The target is the nodulation protein NolA: MKIGELSQRTGIPARMLRYYEEQGLLASERSANGYRAYDEADVERATRARGLVQAGLSTRLAKVVLDVERQCALAQPTCSRELAEMLATELSALDDRLACLTKSRDAVARYLTLTRNGDLVGAA

The starting minibinder: NLRRRIIRAIIRILQGIQYIIQGTIMWILENAPDEEVEDDDEESPNDERALRPARFLERIYERLQRIILRLARLL

Every structure and effect described here is predicted by computation, not measured.

The first design combines E35Y, A54V and R73N. In the binder, loop residue Glu35 has no steady partner, while on helix 2 Ala54 grazes target Tyr19 and Arg73 forms a salt bridge with target Glu85. The set is predicted to be neutral. Val54 packs against target Tyr19, but the Glu85 bridge and some other contacts disappear, perhaps cancelling that gain. The starting sequence remains the parent, the best design so far, which only an improvement replaces.

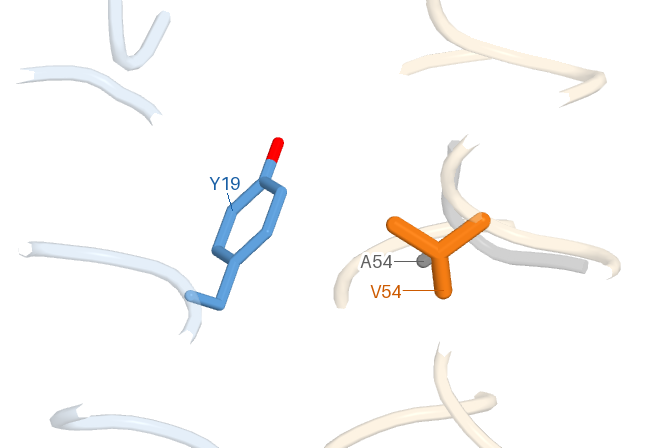
A54V beside target Tyr19, with the old side chain gray, the new one orange and target residues blue. Here and below, any dashes link polar atoms that lie close in one sampled model; the text counts only contacts that most of the models share.

Next come L29M and E58I. Leu29 lies against target Met16 and Tyr19, its backbone hydrogen bonding to Arg15. Glu58 hydrogen bonds to target Tyr19, touches Gln23 and pairs with Arg60. Predicted affinity falls. The binder can no longer be placed reliably, and either change could be responsible.

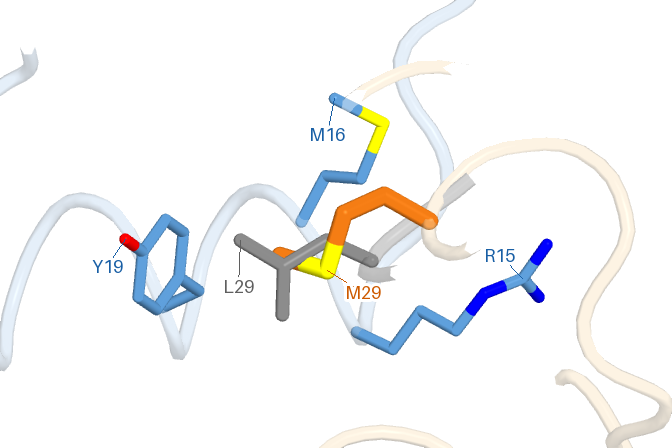
L29M with target Arg15, Met16 and Tyr19.

I25F, D47K and Y61K are tried together. Ile25 rests on target Tyr19, Asp47 pairs with target Arg18, and Tyr61 touches target Ser58 and Arg60 while hydrogen bonding to Glu90. The combination is predicted to be harmful, leaving no dependable pose. Lysines near the target's arginines may be repelled, though the larger Phe25 could also interfere.

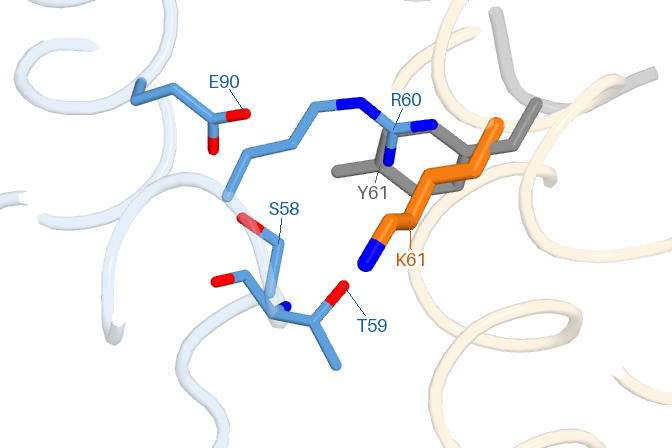
Y61K laid onto the parent's pose, with target Ser58, Thr59, Arg60 and Glu90.

E42Q alters a loop residue whose backbone hydrogen bonds to target Arg18, and Q65I replaces a glutamine that touches target Met86 and hydrogen bonds to Thr89. Predicted affinity holds steady. The backbone bond survives, as it needs no particular side chain, and Ile65 leans on target Arg60, possibly compensating for its lost contacts.

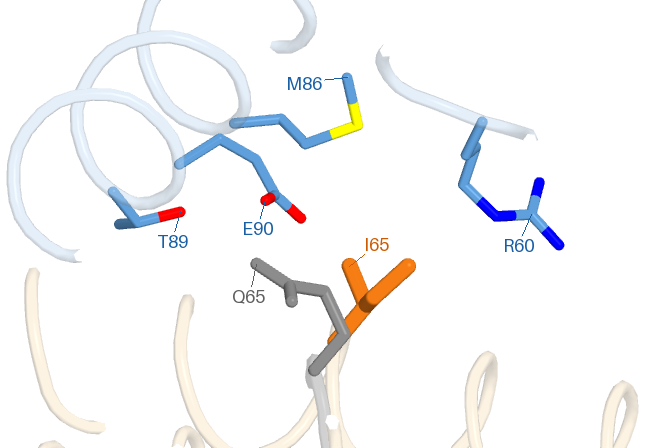
Q65I among target Arg60, Met86, Thr89 and Glu90.

Another design pairs E30S with R55H. Glu30 lies against target Met16, and Arg55 forms a salt bridge with target Glu22. These changes are predicted to be deleterious, and the binding geometry becomes uncertain. Both side chains are shorter and histidine is mostly uncharged, so either contact might be lost.

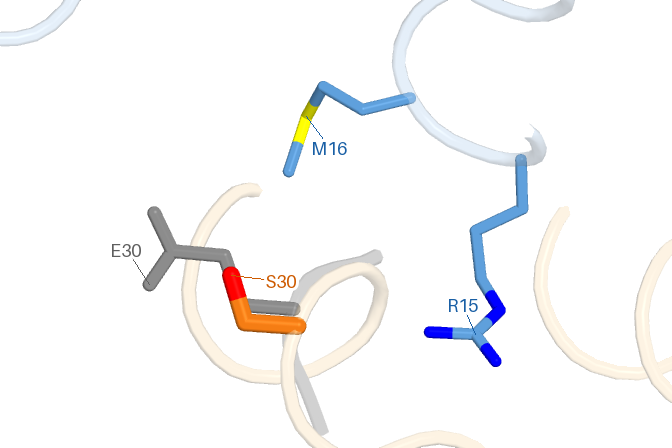
E30S near target Arg15 and Met16.

A32Y enlarges a loop alanine that sits against target Arg15. It is predicted to be harmless. Tyr32 hydrogen bonds to that arginine through its backbone, which suggests the ring itself adds little.

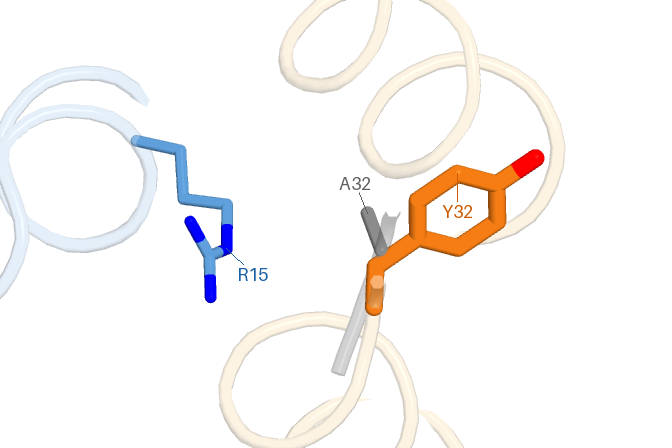
A32Y next to target Arg15.

S44Y and L69T change a loop serine that brushes target Arg18 and a helix 2 leucine resting on target Glu85 and Thr89. Modelled affinity drops, and no convincing complex emerges. Threonine offers less nonpolar surface and suits helices less well than leucine, but crowding by the tyrosine is also possible.

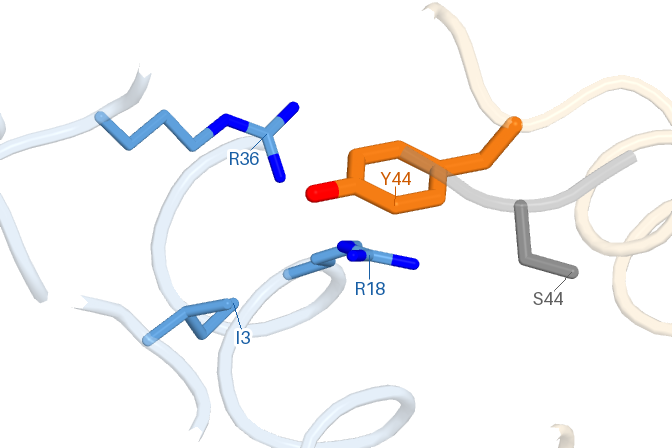
S44Y superimposed on the parent's pose, with target Ile3, Arg18 and Arg36.

Y19K comes with E30V. The binder's Tyr19 lies against target Arg97, and its Glu30 against target Met16. The pair is predicted to be harmful, with the binder's placement unresolved. Lysine may be repelled by Arg97, although the valine could share the blame.

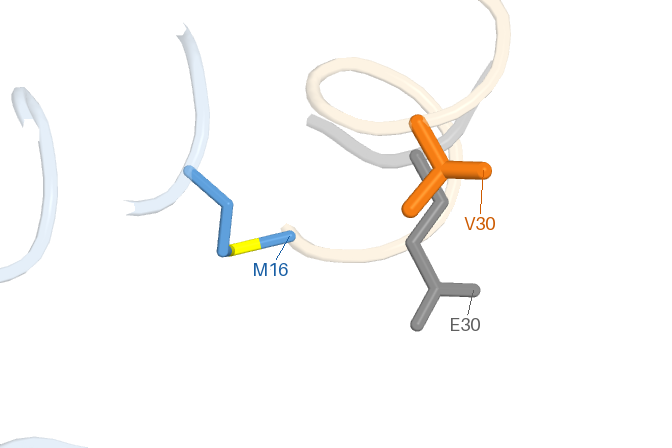
E30V beside target Met16.

Y19F removes only the hydroxyl from the binder tyrosine that meets target Arg97. Predicted affinity is essentially unchanged. Phe19 keeps the contact, so the ring seems sufficient. Elsewhere, loop bonds to target Arg18 and Arg36 lapse without apparent cost.

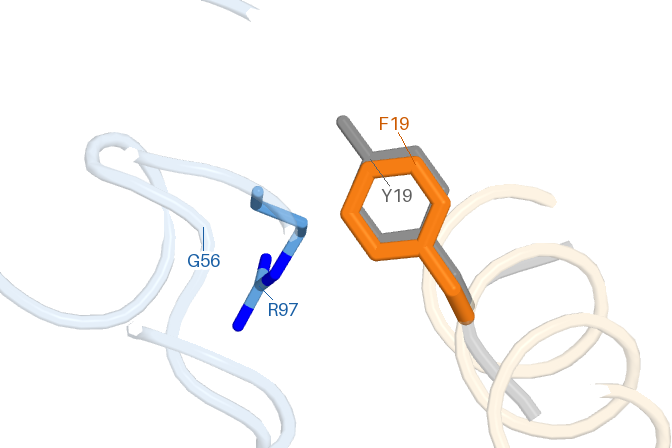
The binder's Y19F with target Gly56 and Arg97.

D41Y and R73K follow. Loop residue Asp41 touches target Tyr35, and Arg73 pairs with target Glu85. The predicted effect is neutral. Lys73 preserves the positive charge and the salt bridge, while Tyr41 finds no lasting partner, suggesting that the Tyr35 contact is dispensable.

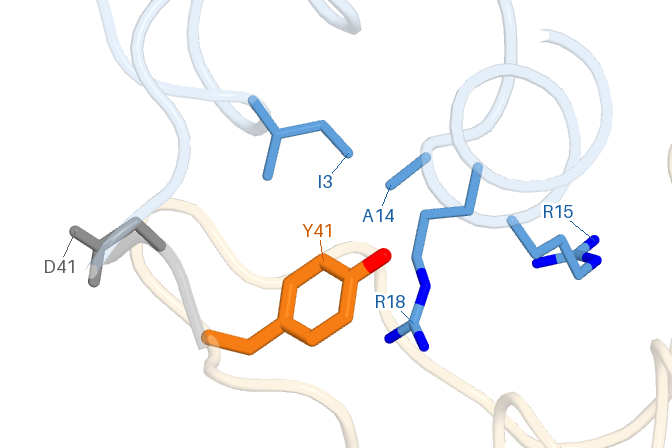
D41Y with the old binder laid onto the new pose, near target Ile3, Ala14, Arg15 and Arg18.

E43V replaces a loop glutamate that touches target Arg18 and forms a salt bridge with Arg36. This is predicted to be harmless. Valine keeps the packing and gives up the bridge, which may be worth little in a flexible loop.

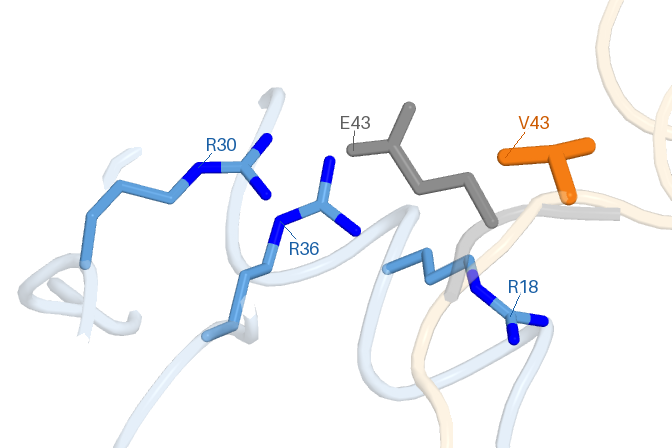
E43V with target Arg18, Arg30 and Arg36.

Y19F and E43V now return alongside E58A. Binder Tyr19 meets target Arg97, Glu43 meets target Arg18 and Arg36, and Glu58 engages target Tyr19, Gln23 and Arg60. Predicted affinity rises, and this design becomes the parent. The contacts do not explain why: Phe19 has no steady partner, Val43 only grazes Arg18, and Ala58 just reaches target Tyr19 and Gln23. The other two changes are neutral singly, which points toward E58A, but the gain may need the combination.

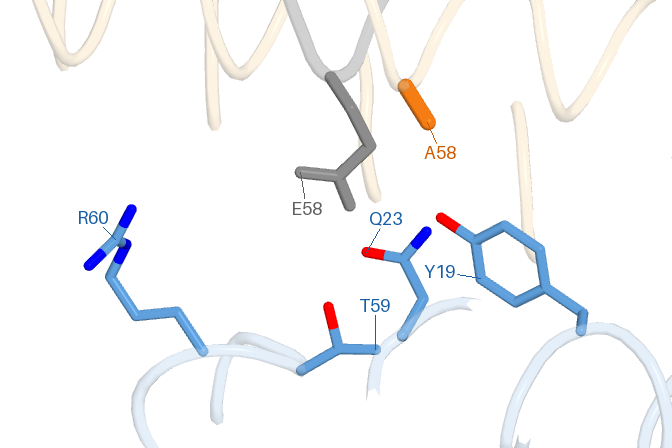
E58A among target Tyr19, Gln23, Thr59 and Arg60.

On this parent, Q22A, I25Y and Q65N alter residues resting on target Ser58, Tyr19 and Arg60, respectively. Predicted affinity falls sharply, and no reliable pose remains. Both designs with an aromatic residue at binder position 25 fare poorly, hinting at limited room, though neither isolates it.

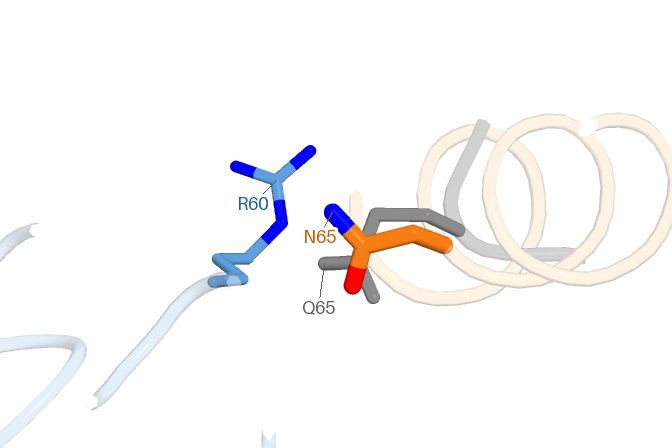
Q65N laid onto the parent's pose, beside target Arg60.

D40W puts tryptophan in place of a loop aspartate that skims target Ile3. The change is predicted to be neutral. Trp40 spreads over target Lys2, Gly4 and Glu5 and forms backbone hydrogen bonds with Ile3 and Gly4. The cost of ordering the loop may offset these added contacts.

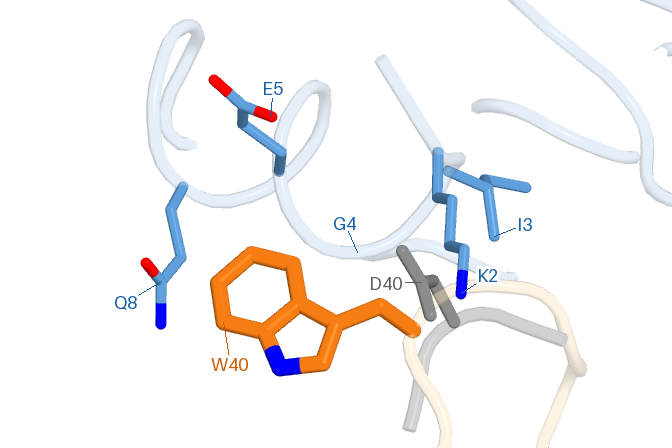
D40W with target Lys2, Ile3, Gly4, Glu5 and Gln8.

Q65M exchanges the glutamine that, in this parent, leans on target Arg60. It is predicted to be beneficial and is carried forward. Met65 packs against target Met86 and Glu90. On helix 1, Gln15 regains target Thr89 and Ala93, and Phe19 regains target Arg97. A long, flexible, nonpolar chain may seat both helices better, reaching a patch that the branched isoleucine misses in the earlier design.

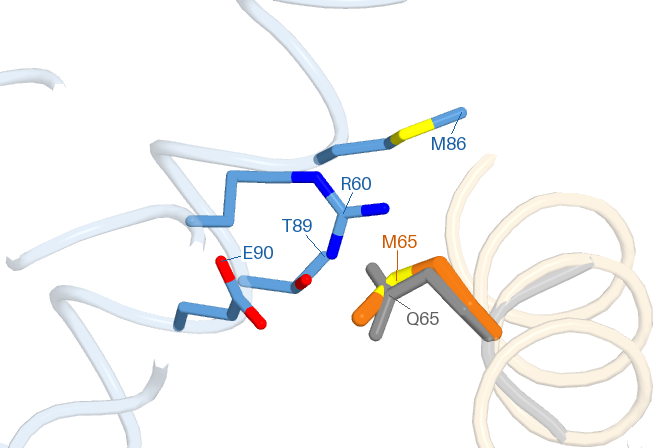
Q65M with the old binder laid onto the new pose, among target Arg60, Met86, Thr89 and Glu90.

M26H is paired with P53A. Met26 touches target Met16, Tyr19 and Val53, whereas the binder's Pro53, in helix 2, has no consistent contact. Together they are predicted to be helpful, and both pass into the parent. His26 keeps only target Val53, and Ala53 remains without a partner. However, Glu30 gains a salt bridge to target Arg50, while Val43 and Leu51 settle against target Arg18 and Arg15, respectively. Removing proline may regularize the helix, or histidine may let helix 1 shift; the two effects cannot be separated.

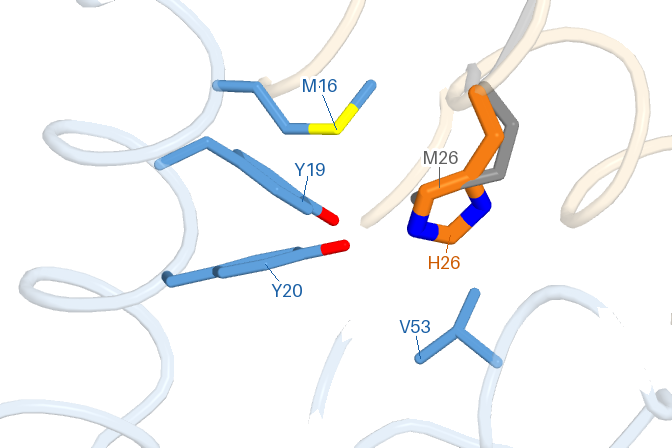
M26H with target Met16, Tyr19, Tyr20 and Val53.

I68Y enlarges a helix 2 residue that rests on target Thr89. The result is a steep fall in predicted affinity. Tyr68 keeps that contact and adds a hydrogen bond to target Glu90, but distant contacts shift. His26 and Tyr61 gain partners, while Phe19, Gln22 and Leu51 release target Arg97, Leu57 and Arg15, respectively. The bulky ring may push the binder into a poorer overall fit.

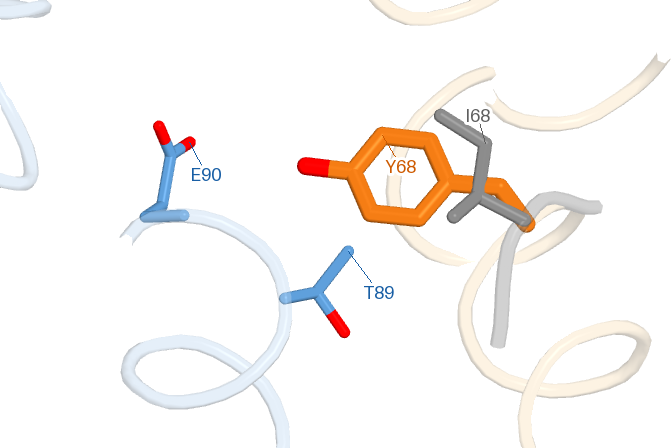
I68Y beside target Thr89 and Glu90.

A54R replaces an alanine now packed against target Tyr19. It is predicted to be strongly deleterious, and the binder has no well-defined placement. Since valine is tolerated here in the first design, the site probably accepts modest growth but not a long, charged chain.

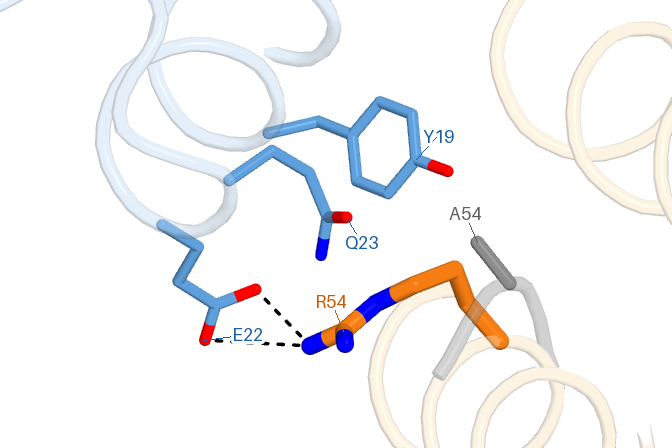
A54R near target Tyr19, Glu22 and Gln23.

F19Y restores the hydroxyl on the ring facing target Arg97, and Q22N shortens a glutamine that touches target Ser58 and hydrogen bonds to the Leu57 backbone. Predicted affinity hardly moves, so the parent stays. Binder Tyr19 still meets Arg97, while Asn22 loses the bond and only brushes Ser58, suggesting that this bond is not essential.

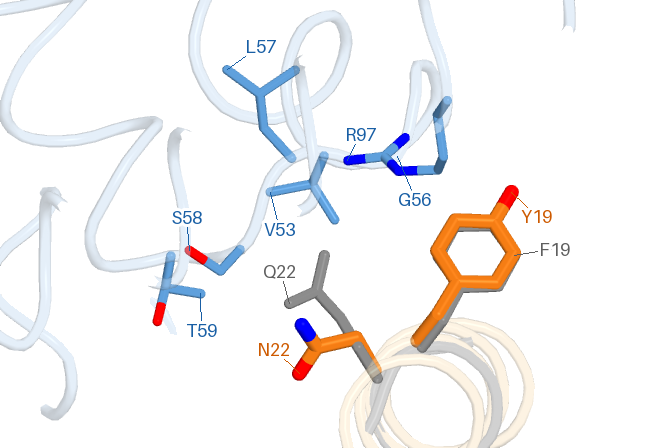
Q22N and F19Y with target Val53, Gly56, Leu57, Ser58, Thr59 and Arg97.

The best design overall carries Y19F, M26H, E43V, P53A, E58A and Q65M. Its interface is modelled with confidence, and its predicted affinity is far above that of the start.

Its sequence: NLRRRIIRAIIRILQGIQFIIQGTIHWILENAPDEEVEDDDEVSPNDERALRAARFLARIYERLMRIILRLARLL

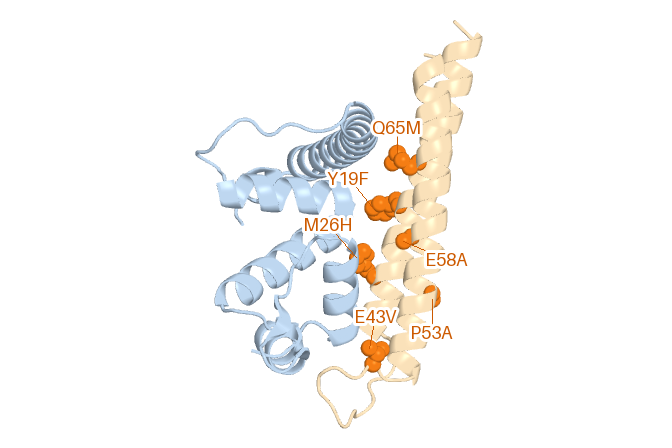
The whole final complex, with the target pale blue, the binder pale orange and side chains that differ from the start as orange spheres.

The predictions favor a binder whose two helices cover two patches of NolA. Around target Met16 and Tyr19, they favor aliphatic side chains: the binder's Ile25, Leu29 and Leu51, with a small residue at 54. The best design also has alanine at 53 and 58 and histidine at 26, although none is tested alone. Along the target helix from Glu85 to Arg97, they favor flexible, nonpolar Met65, aliphatic Ile68 and Leu69, and either phenylalanine or tyrosine at binder position 19.

Complementary charges surround this packing in the final model. Binder Arg12, Arg55, Arg66 and Arg73 pair with target Asp96, Glu22, Glu82 and Glu85, respectively. Binder Glu30 and Glu62 meet target Arg50 and Arg60, and binder Asp34 and Asp47 meet target Arg15. The loop tolerates varied changes at 32 and from 40 to 43, but extra contacts there bring no clear predicted gain by themselves.

The clearest things to avoid are arginine at binder position 54 and tyrosine at 68. With less certainty, because the changes come in groups, the predictions also disfavor aromatic rings at 25, serine or valine at 30, and lysines at 19, 47 or 61, where they would face the target's arginines.